# A minibinder on a helicase-associated protein

The surface this binder covers is a patchwork of helices, short strands and loops, where aromatic and small nonpolar side chains lie among charged ones. It belongs to a helicase-associated protein, of which our sequence may be a single domain. The binder is a helical chain of 75 residues.

Target sequence: MDNSSRFEMYKDAIIEFSKREGHCFIPAVHVEIINGKEIFLGAWVGYARQRKKKNQISKARALELESIPGWEWGPLKPGPTTDKNRNNNILKMRAAGHSLRQIADEFELSRQRIHQIVKGKNV

Starting binder: SEEEEEGLSPFARLSRRRRRELRRLARRFRRLAERLWNGEVPEGEPKEVIEKIERALRDEDPEFTAEVIREVLGL

Folding the sequences together gives this model.
Amino acid sequence: MDNSSRFEMYKDAIIEFSKREGHCFIPAVHVEIINGKEIFLGAWVGYARQRKKKNQISKARALELESIPGWEWGPLKPGPTTDKNRNNNILKMRAAGHSLRQIADEFELSRQRIHQIVKGKNV
Amino acid sequence: SEEEEEGLSPFARLSRRRRRELRRLARRFRRLAERLWNGEVPEGEPKEVIEKIERALRDEDPEFTAEVIREVLGL
Repeated sequence: MDNSSRFEMYKDAIIEFSKREGHCFIPAVHVEIINGKEIFLGAWVGYARQRKKKNQISKARALELESIPGWEWGPLKPGPTTDKNRNNNILKMRAAGHSLRQIADEFELSRQRIHQIVKGKNV
Repeated sequence: SEEEEEGLSPFARLSRRRRRELRRLARRFRRLAERLWNGEVPEGEPKEVIEKIERALRDEDPEFTAEVIREVLGL
């Protein structure tokens, strides 16, 4: 597979992640499964973001990624916009045995977002 | 906010032995990410490294784990 086809493969994987999750904040360790193939999307995206920070990514490649709806170069940062009270209540509800779906409905977040909050502070 | 203080980062709160292991895994992970970016397809190795990182942190709180992964990998 040449570099052009491989870049397109990762771009398609970002789009699939975004369709499912509603955002492009892809964790570094994320593996995306497409047609039974493991695509190490988090590693690839993380490296792309490092290249951008160092001004070591071509303008053409940067523009292609920027064309993806919701794409942000990041970094993903925890900060004052984190809703600590909401997240604490989510954790309490999970500890009480509620399903991720029940919690998602209660707080009007996606199930995937609830899973991220339960699994870690920021993704 | 209070978290902007000069407190220990999630990574720094880990034992010395765990920090060394995670640094080794993080260097390996970054090299694999570069190879992926350059069009290589390392057989099985990226999954192995990811599993080792997650296993090294499996007994920690999920919020703590996510912060450590982000801090250690620099991503």

Every structure and every effect on binding here is a computed estimate, not a measurement. Each variant is built on the current lead, initially the starting binder, and compared with it.

## Helix 2 and the surrounding positions

If we introduce p.Lys47Ile, does predicted binding go down?

Result: Yes, it drops sharply. Binder Lys47, in helix 2, forms a salt bridge with target Glu38 and rests against target Phe40, both strand residues. Isoleucine is uncharged and branched, and the variant has no reliable bound arrangement. Losing the charge pair is a likely cause.

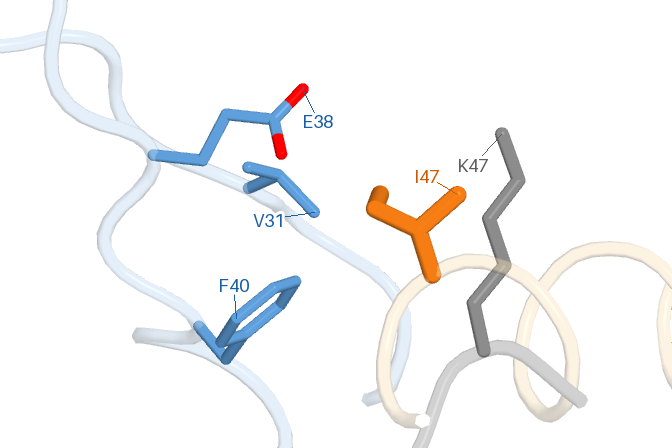
Binder p.Lys47Ile near target Val31, Glu38 and Phe40, with the old side chain gray, the new one orange and target residues blue, as in all the close-ups. Here and below, any dashes link polar atoms that lie close in one sampled model; the description keeps to bonds found in a majority of the models.

What would you expect p.Glu40Phe + p.Glu54Asp + p.Glu63His + p.Arg70Ile to do to binding?

Result: Probably weaken it greatly, and the binder can no longer be placed with confidence. In the lead, binder Glu40 grazes target Arg6, binder Glu54 grazes target Val29, and binder Arg70 brushes target Leu76 and Pro78. Binder Glu63 has no lasting partner. Such light contacts do not explain the loss, and no single mutation can be blamed.

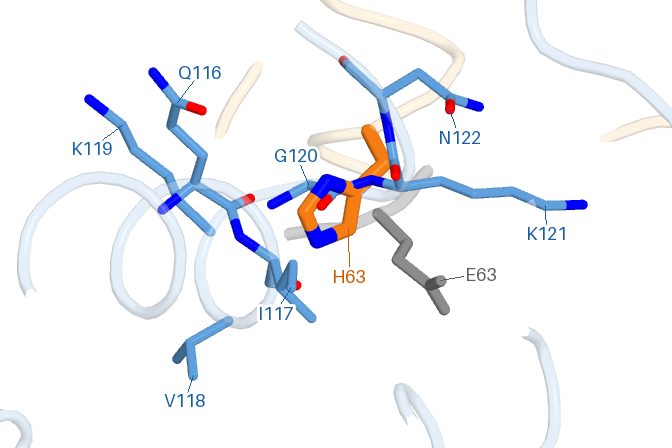
Binder p.Glu63His near target Gln116 through Asn122, with the variant laid onto the earlier design's pose.

Is p.Glu3Asp + p.Ile50Leu + p.Glu63Gly + p.Leu73Lys predicted to bind more strongly than the current lead, or more weakly?

Result: Far more weakly, with no dependable docking. Binder Ile50 sits against target Val29 and Phe40, and binder Leu73 just reaches target Ala28 and Gln50. Binder positions 3 and 63 make no steady contact. Reshaping a packed side chain, putting charge near a nonpolar patch or loosening helix 3 with glycine could each contribute.

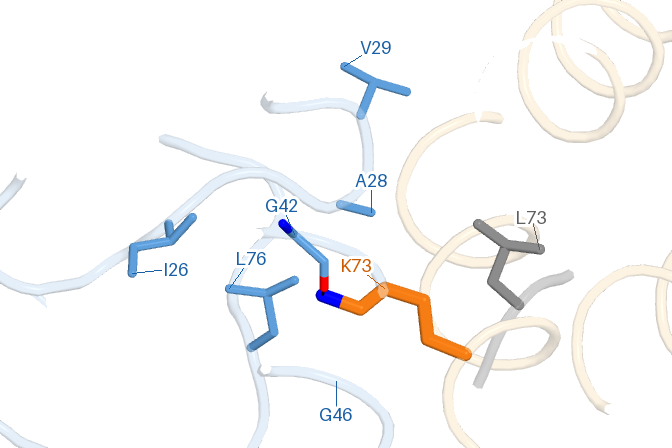
Binder p.Leu73Lys near target Ile26, Ala28, Val29, Gly42, Gly46 and Leu76.

## The edge of helix 1, helix 3 and the tail

With p.Glu34Lys, does modelled binding fall?

Result: No, it holds steady. Binder residue 34, in helix 1, leans on target Tyr47 before and after the charge reversal. Both side chains offer methylene groups to the ring, which may be why either serves. The lead keeps its glutamate.

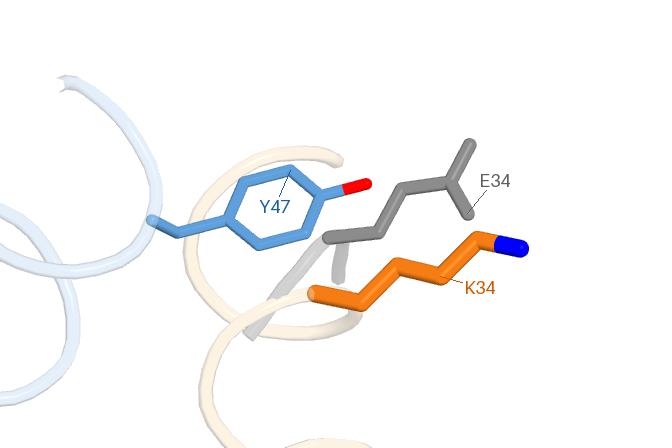
Binder p.Glu34Lys beside target Tyr47.

What, if anything, should p.Leu75Tyr do to the strength of binding?

Result: Probably nothing. Leu75, the binder's last residue, lies against target Ala28, Gly46 and Gln50. The larger tyrosine keeps only Gln50, the binder shifts, and the backbone hydrogen bond from binder Gly74 to target Gln50 disappears. The lost contacts seem to be dispensable, though the tyrosine brings no gain and is not kept.

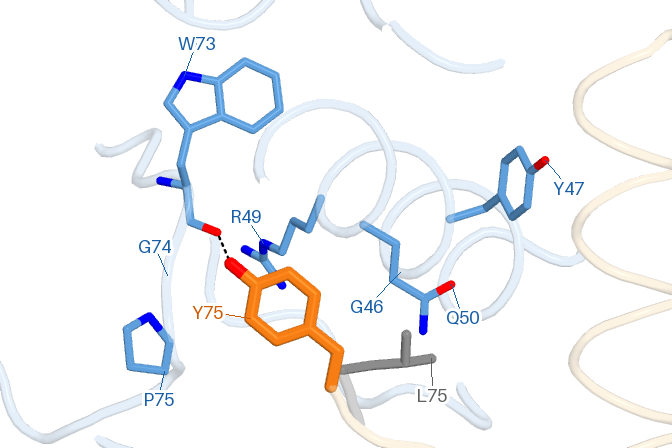
Binder p.Leu75Tyr near target Gly46, Tyr47, Arg49, Gln50, Trp73, Gly74 and Pro75.

Which better describes p.Leu14Arg + p.Glu34Asp + p.Val41Pro + p.Pro62Ala in the prediction: a stronger binder or a weaker one?

Result: A much weaker one, with no trustworthy placement. Aspartate shortens the binder side chain that meets target Tyr47, and proline constrains the loop where binder Val41 skims target Arg6. Binder Leu14 and Pro62 have no regular target partners but might support the fold. The effects cannot be separated here.

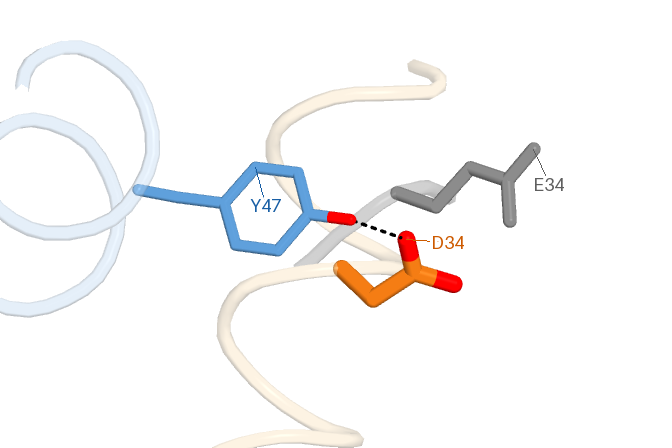
Binder p.Glu34Asp beside target Tyr47.

If we make p.Pro62Met alone, does computed binding go down?

Result: Yes, steeply, and the bound arrangement becomes uncertain. Binder Pro62 has no steady target contact, so the interface offers no explanation. Proline often suits the start of a helix, and here it may help set up helix 3.

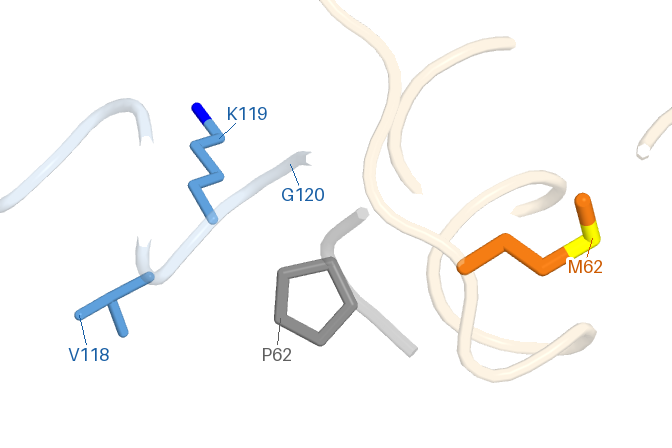
Binder p.Pro62Met near target Val118, Lys119 and Gly120, with the variant laid onto the earlier design's pose.

What do you expect from p.Leu75Pro?

Result: It probably strengthens binding, and this variant becomes the current lead. Proline gives up the leucine's contacts with target Ala28, Gly46 and Gln50. As the binder shifts, its Gly39 and Gly74 lose their backbone hydrogen bonds to target Arg6 and Gln50 respectively, while its Leu73 settles against target Ala28. The gain may come from this reseating, since the proline itself holds on to nothing.

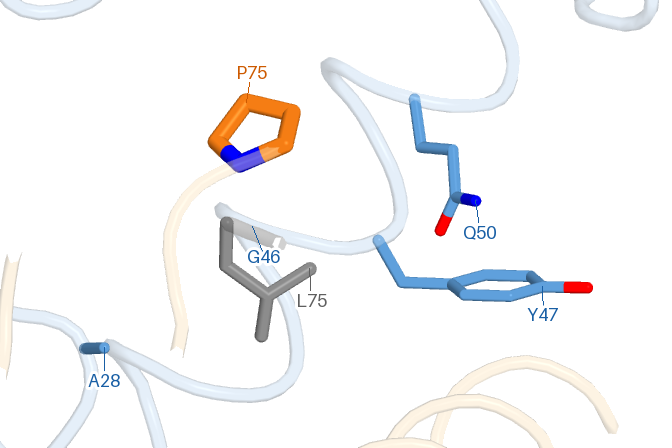
Binder p.Leu75Pro near target Ala28, Gly46, Tyr47 and Gln50.

Does p.Arg70Gln make a stronger predicted binder than the current lead, or a weaker one?

Result: Neither; it is expected to bind about equally. Binder Arg70, in helix 3, only brushes target Pro78, and after a shift the glutamine brushes target Leu76 instead. This marginal contact apparently needs no positive charge. Arginine stays in the lead.

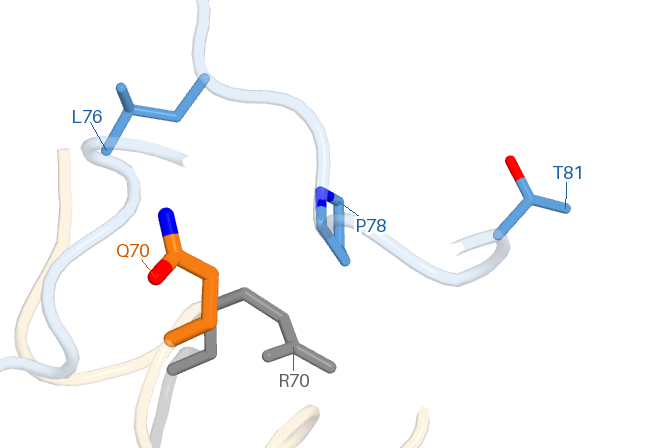
Binder p.Arg70Gln near target Leu76, Pro78 and Thr81.

## Nonpolar side chains on the helices

If we introduce p.Phe29Glu, does predicted binding suffer?

Result: Yes, badly, and no convincing docking remains. Binder Phe29, in helix 1, covers target Ala28 and Ala43. Their methyl groups suit a nonpolar ring and offer nothing to compensate a carboxylate taken out of water.

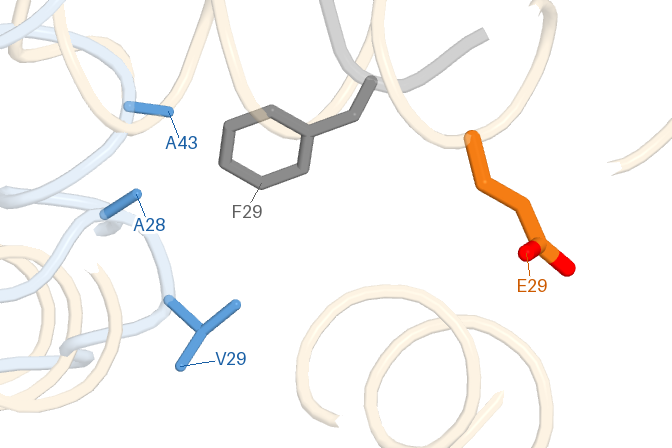
Binder p.Phe29Glu near target Ala28, Val29 and Ala43, with the variant laid onto the earlier design's pose.

And what would you expect p.Phe29Ile to do?

Result: Probably weaken binding severely, again leaving the binder without a secure position. Isoleucine is nonpolar, but smaller than phenylalanine and branched near the backbone. Taken together, the two substitutions suggest that the site over target Ala28 and Ala43 needs the ring's size and shape as well as its hydrophobicity.

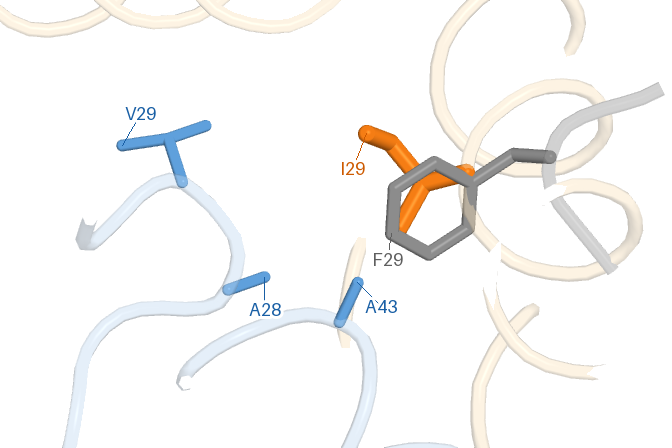
Binder p.Phe29Ile near target Ala28, Val29 and Ala43.

Is p.Phe64Met modelled as the stronger binder, or the weaker?

Result: The weaker, and it docks differently. Neither side chain at this position in the binder's helix 3 keeps contact with the target. The effect is presumably indirect, perhaps through the packing of the binder's own helices.

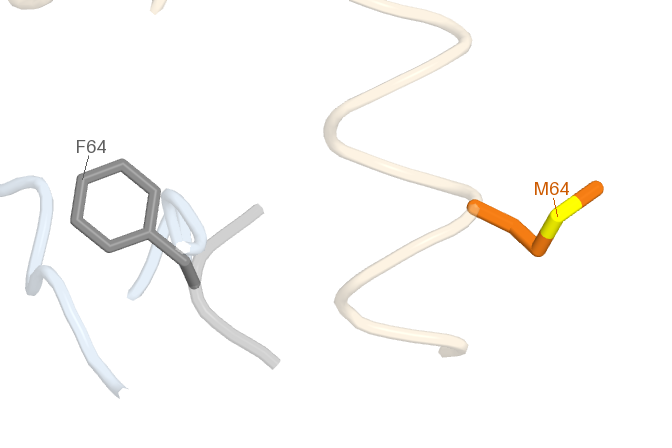
Binder p.Phe64Met, with the old binder laid onto the new pose and no target residue close enough to be drawn.

With p.Ile50Ala, does computed binding decline?

Result: Yes, by a wide margin. Binder Ile50 spans target Val29 and Phe40, whereas alanine reaches only Val29, and the binder shifts. Trimming the side chain probably leaves a gap beside the target's ring.

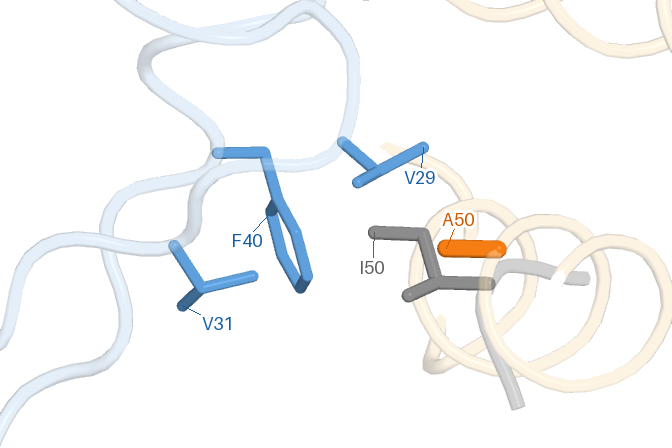
Binder p.Ile50Ala near target Val29, Val31 and Phe40.

## Around target Tyr47 and Glu38, and the binder's loops

What should p.Glu34Lys do now that the lead carries Pro75?

Result: Probably strengthen binding, and the variant becomes the current lead. Binder residue 34 still rests on target Tyr47, though the binder shifts. Lysine's long chain and positive charge can suit an aromatic ring, but no new contact accounts for the gain. The same mutation is neutral in the starting binder, so its value may depend on how the binder is seated.

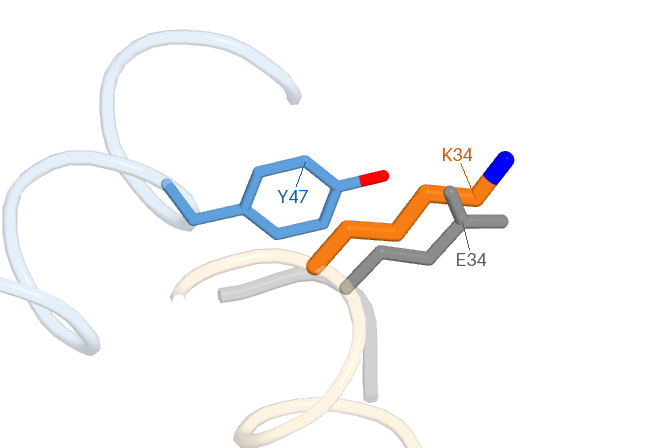
Binder p.Glu34Lys beside target Tyr47.

Is p.Lys47Arg predicted to bind more strongly than the current lead, or more weakly?

Result: Neither; the two come out about level. Like lysine, the binder's arginine pairs with target Glu38 and lies along target Phe40. Either long, positive side chain appears to do the job, and the lead retains lysine.

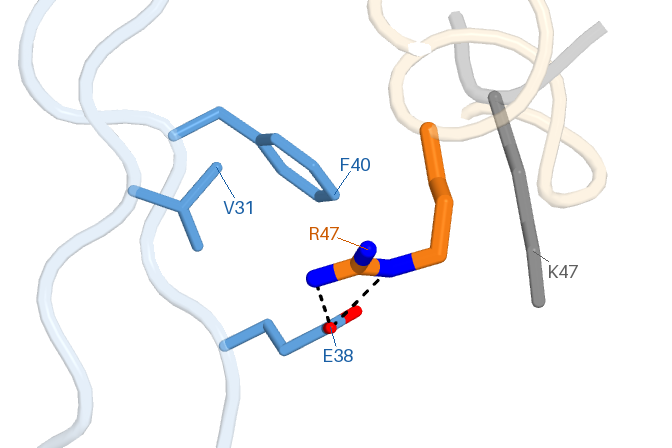
Binder p.Lys47Arg near target Val31, Glu38 and Phe40.

If we introduce p.Arg13Ala, does modelled binding go down?

Result: Yes, it drops. Binder Arg13 lies in a loop with no steady target partner. In the variant, the binder shifts and the alanine just touches target Glu108. These contacts leave the loss unexplained.

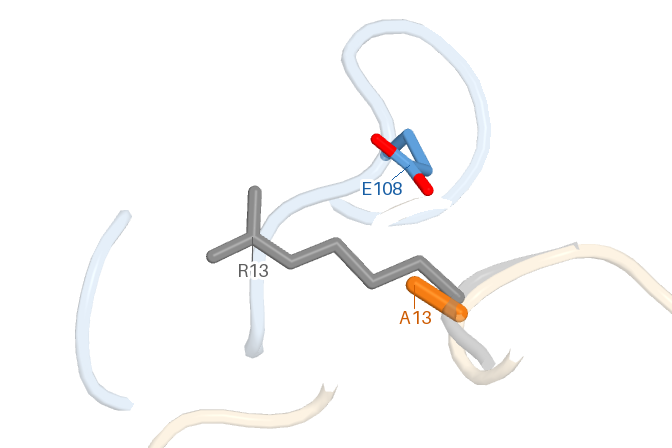
Binder p.Arg13Ala near target Glu108, with the old binder laid onto the new pose.

What would you expect of p.Trp37Tyr + p.Pro46Leu + p.Lys47Arg + p.Pro75Gln?

Result: It probably strengthens binding, and all four mutations enter the current lead. In helix 1, binder Tyr37 keeps the tryptophan's packing against target Trp44, Tyr47, Ala48 and Arg51, but loses the contact with target Ile57 and a backbone hydrogen bond to target Arg6. Binder Leu46 meets target Phe40 as the proline does, and binder Arg47 preserves the contacts with target Glu38 and Phe40. With a shift in position, binder Glu43 also reaches target Phe40.

At the tail, where proline has no partner, binder Gln75 hydrogen-bonds to the backbone of target Ile26 and Ala28 and nestles against target Pro27, Ala28 and Leu76. An amide suits exposed loop backbone, so this is a plausible source of the gain. Only the arginine has been tested alone on this lead, with a neutral prediction, so the credit stays with the combination.

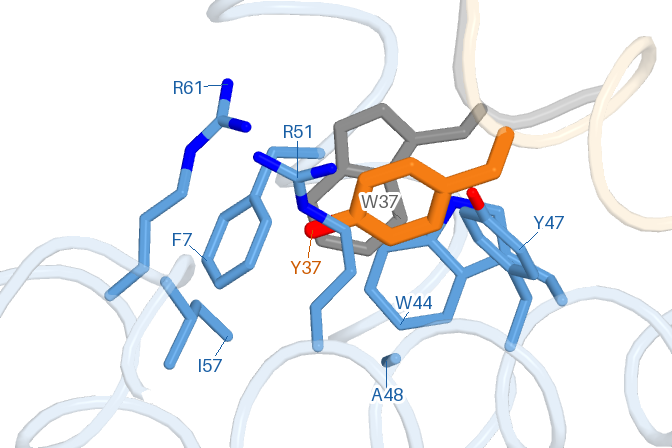
Binder p.Trp37Tyr near target Phe7, Trp44, Tyr47, Ala48, Arg51, Ile57 and Arg61.

Which better describes p.Arg47His in the prediction: stronger than the current lead, or weaker?

Result: Weaker, so arginine stays. The binder docks differently, and its histidine merely grazes target Tyr47, with the salt bridge to target Glu38 and the packing on target Phe40 both gone. Histidine is shorter and mostly neutral. Together with isoleucine, lysine and arginine at this position, it suggests a need for both reach and positive charge.

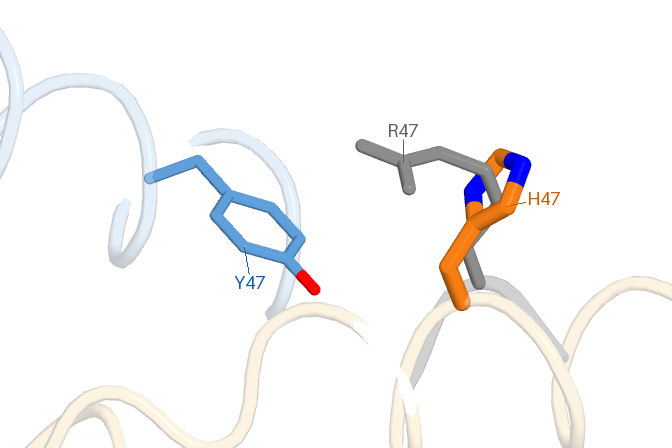
Binder p.Arg47His near target Tyr47, with the old binder laid onto the new pose.

## The interface as a whole

The best design differs from the start by p.Glu34Lys + p.Trp37Tyr + p.Pro46Leu + p.Lys47Arg + p.Leu75Gln. It is predicted to bind far better than the starting binder, and its interface is modelled with confidence.

Final binder: SEEEEEGLSPFARLSRRRRRELRRLARRFRRLAKRLYNGEVPEGELREVIEKIERALRDEDPEFTAEVIREVLGQ

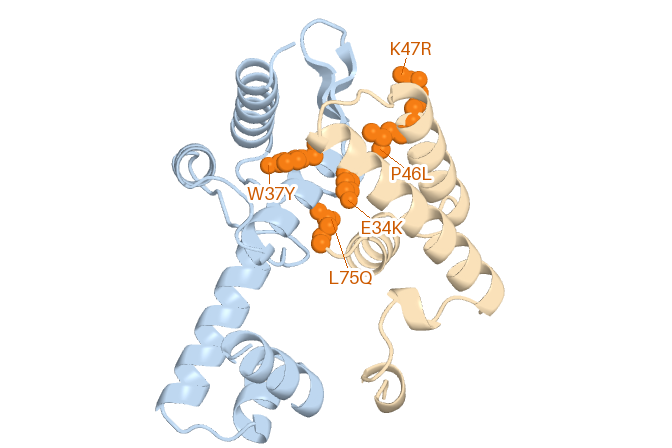
The whole final complex, with the target pale blue, the binder pale orange and the side chains that differ from the start as orange spheres.

From binder helix 1, the predictions favor phenylalanine at 29 over target Ala28 and Ala43, and lysine at 34 against target Tyr47, at least once the tail has changed. Every lead also has an aromatic ring at binder position 37, against target Trp44, Tyr47 and Ala48.

From helix 2, they favor lysine or arginine at 47 for target Glu38, and a bulky nonpolar side chain at 50, here isoleucine, spanning target Val29 and Phe40. In the best design, binder Leu36, Glu43 and Leu46 also surround that phenylalanine, and binder Glu43 pairs with target Lys37. The tail accepts varied residues, and the favored combination has Gln75 bonded to the target's loop backbone.

The predictions argue against a charged or smaller residue at binder position 29, a shortened side chain at 50 and loss of the positive charge at 47. They also favor keeping binder Arg13, Pro62 and Phe64, whose replacement lowers predicted binding even though none has a steady contact with the target.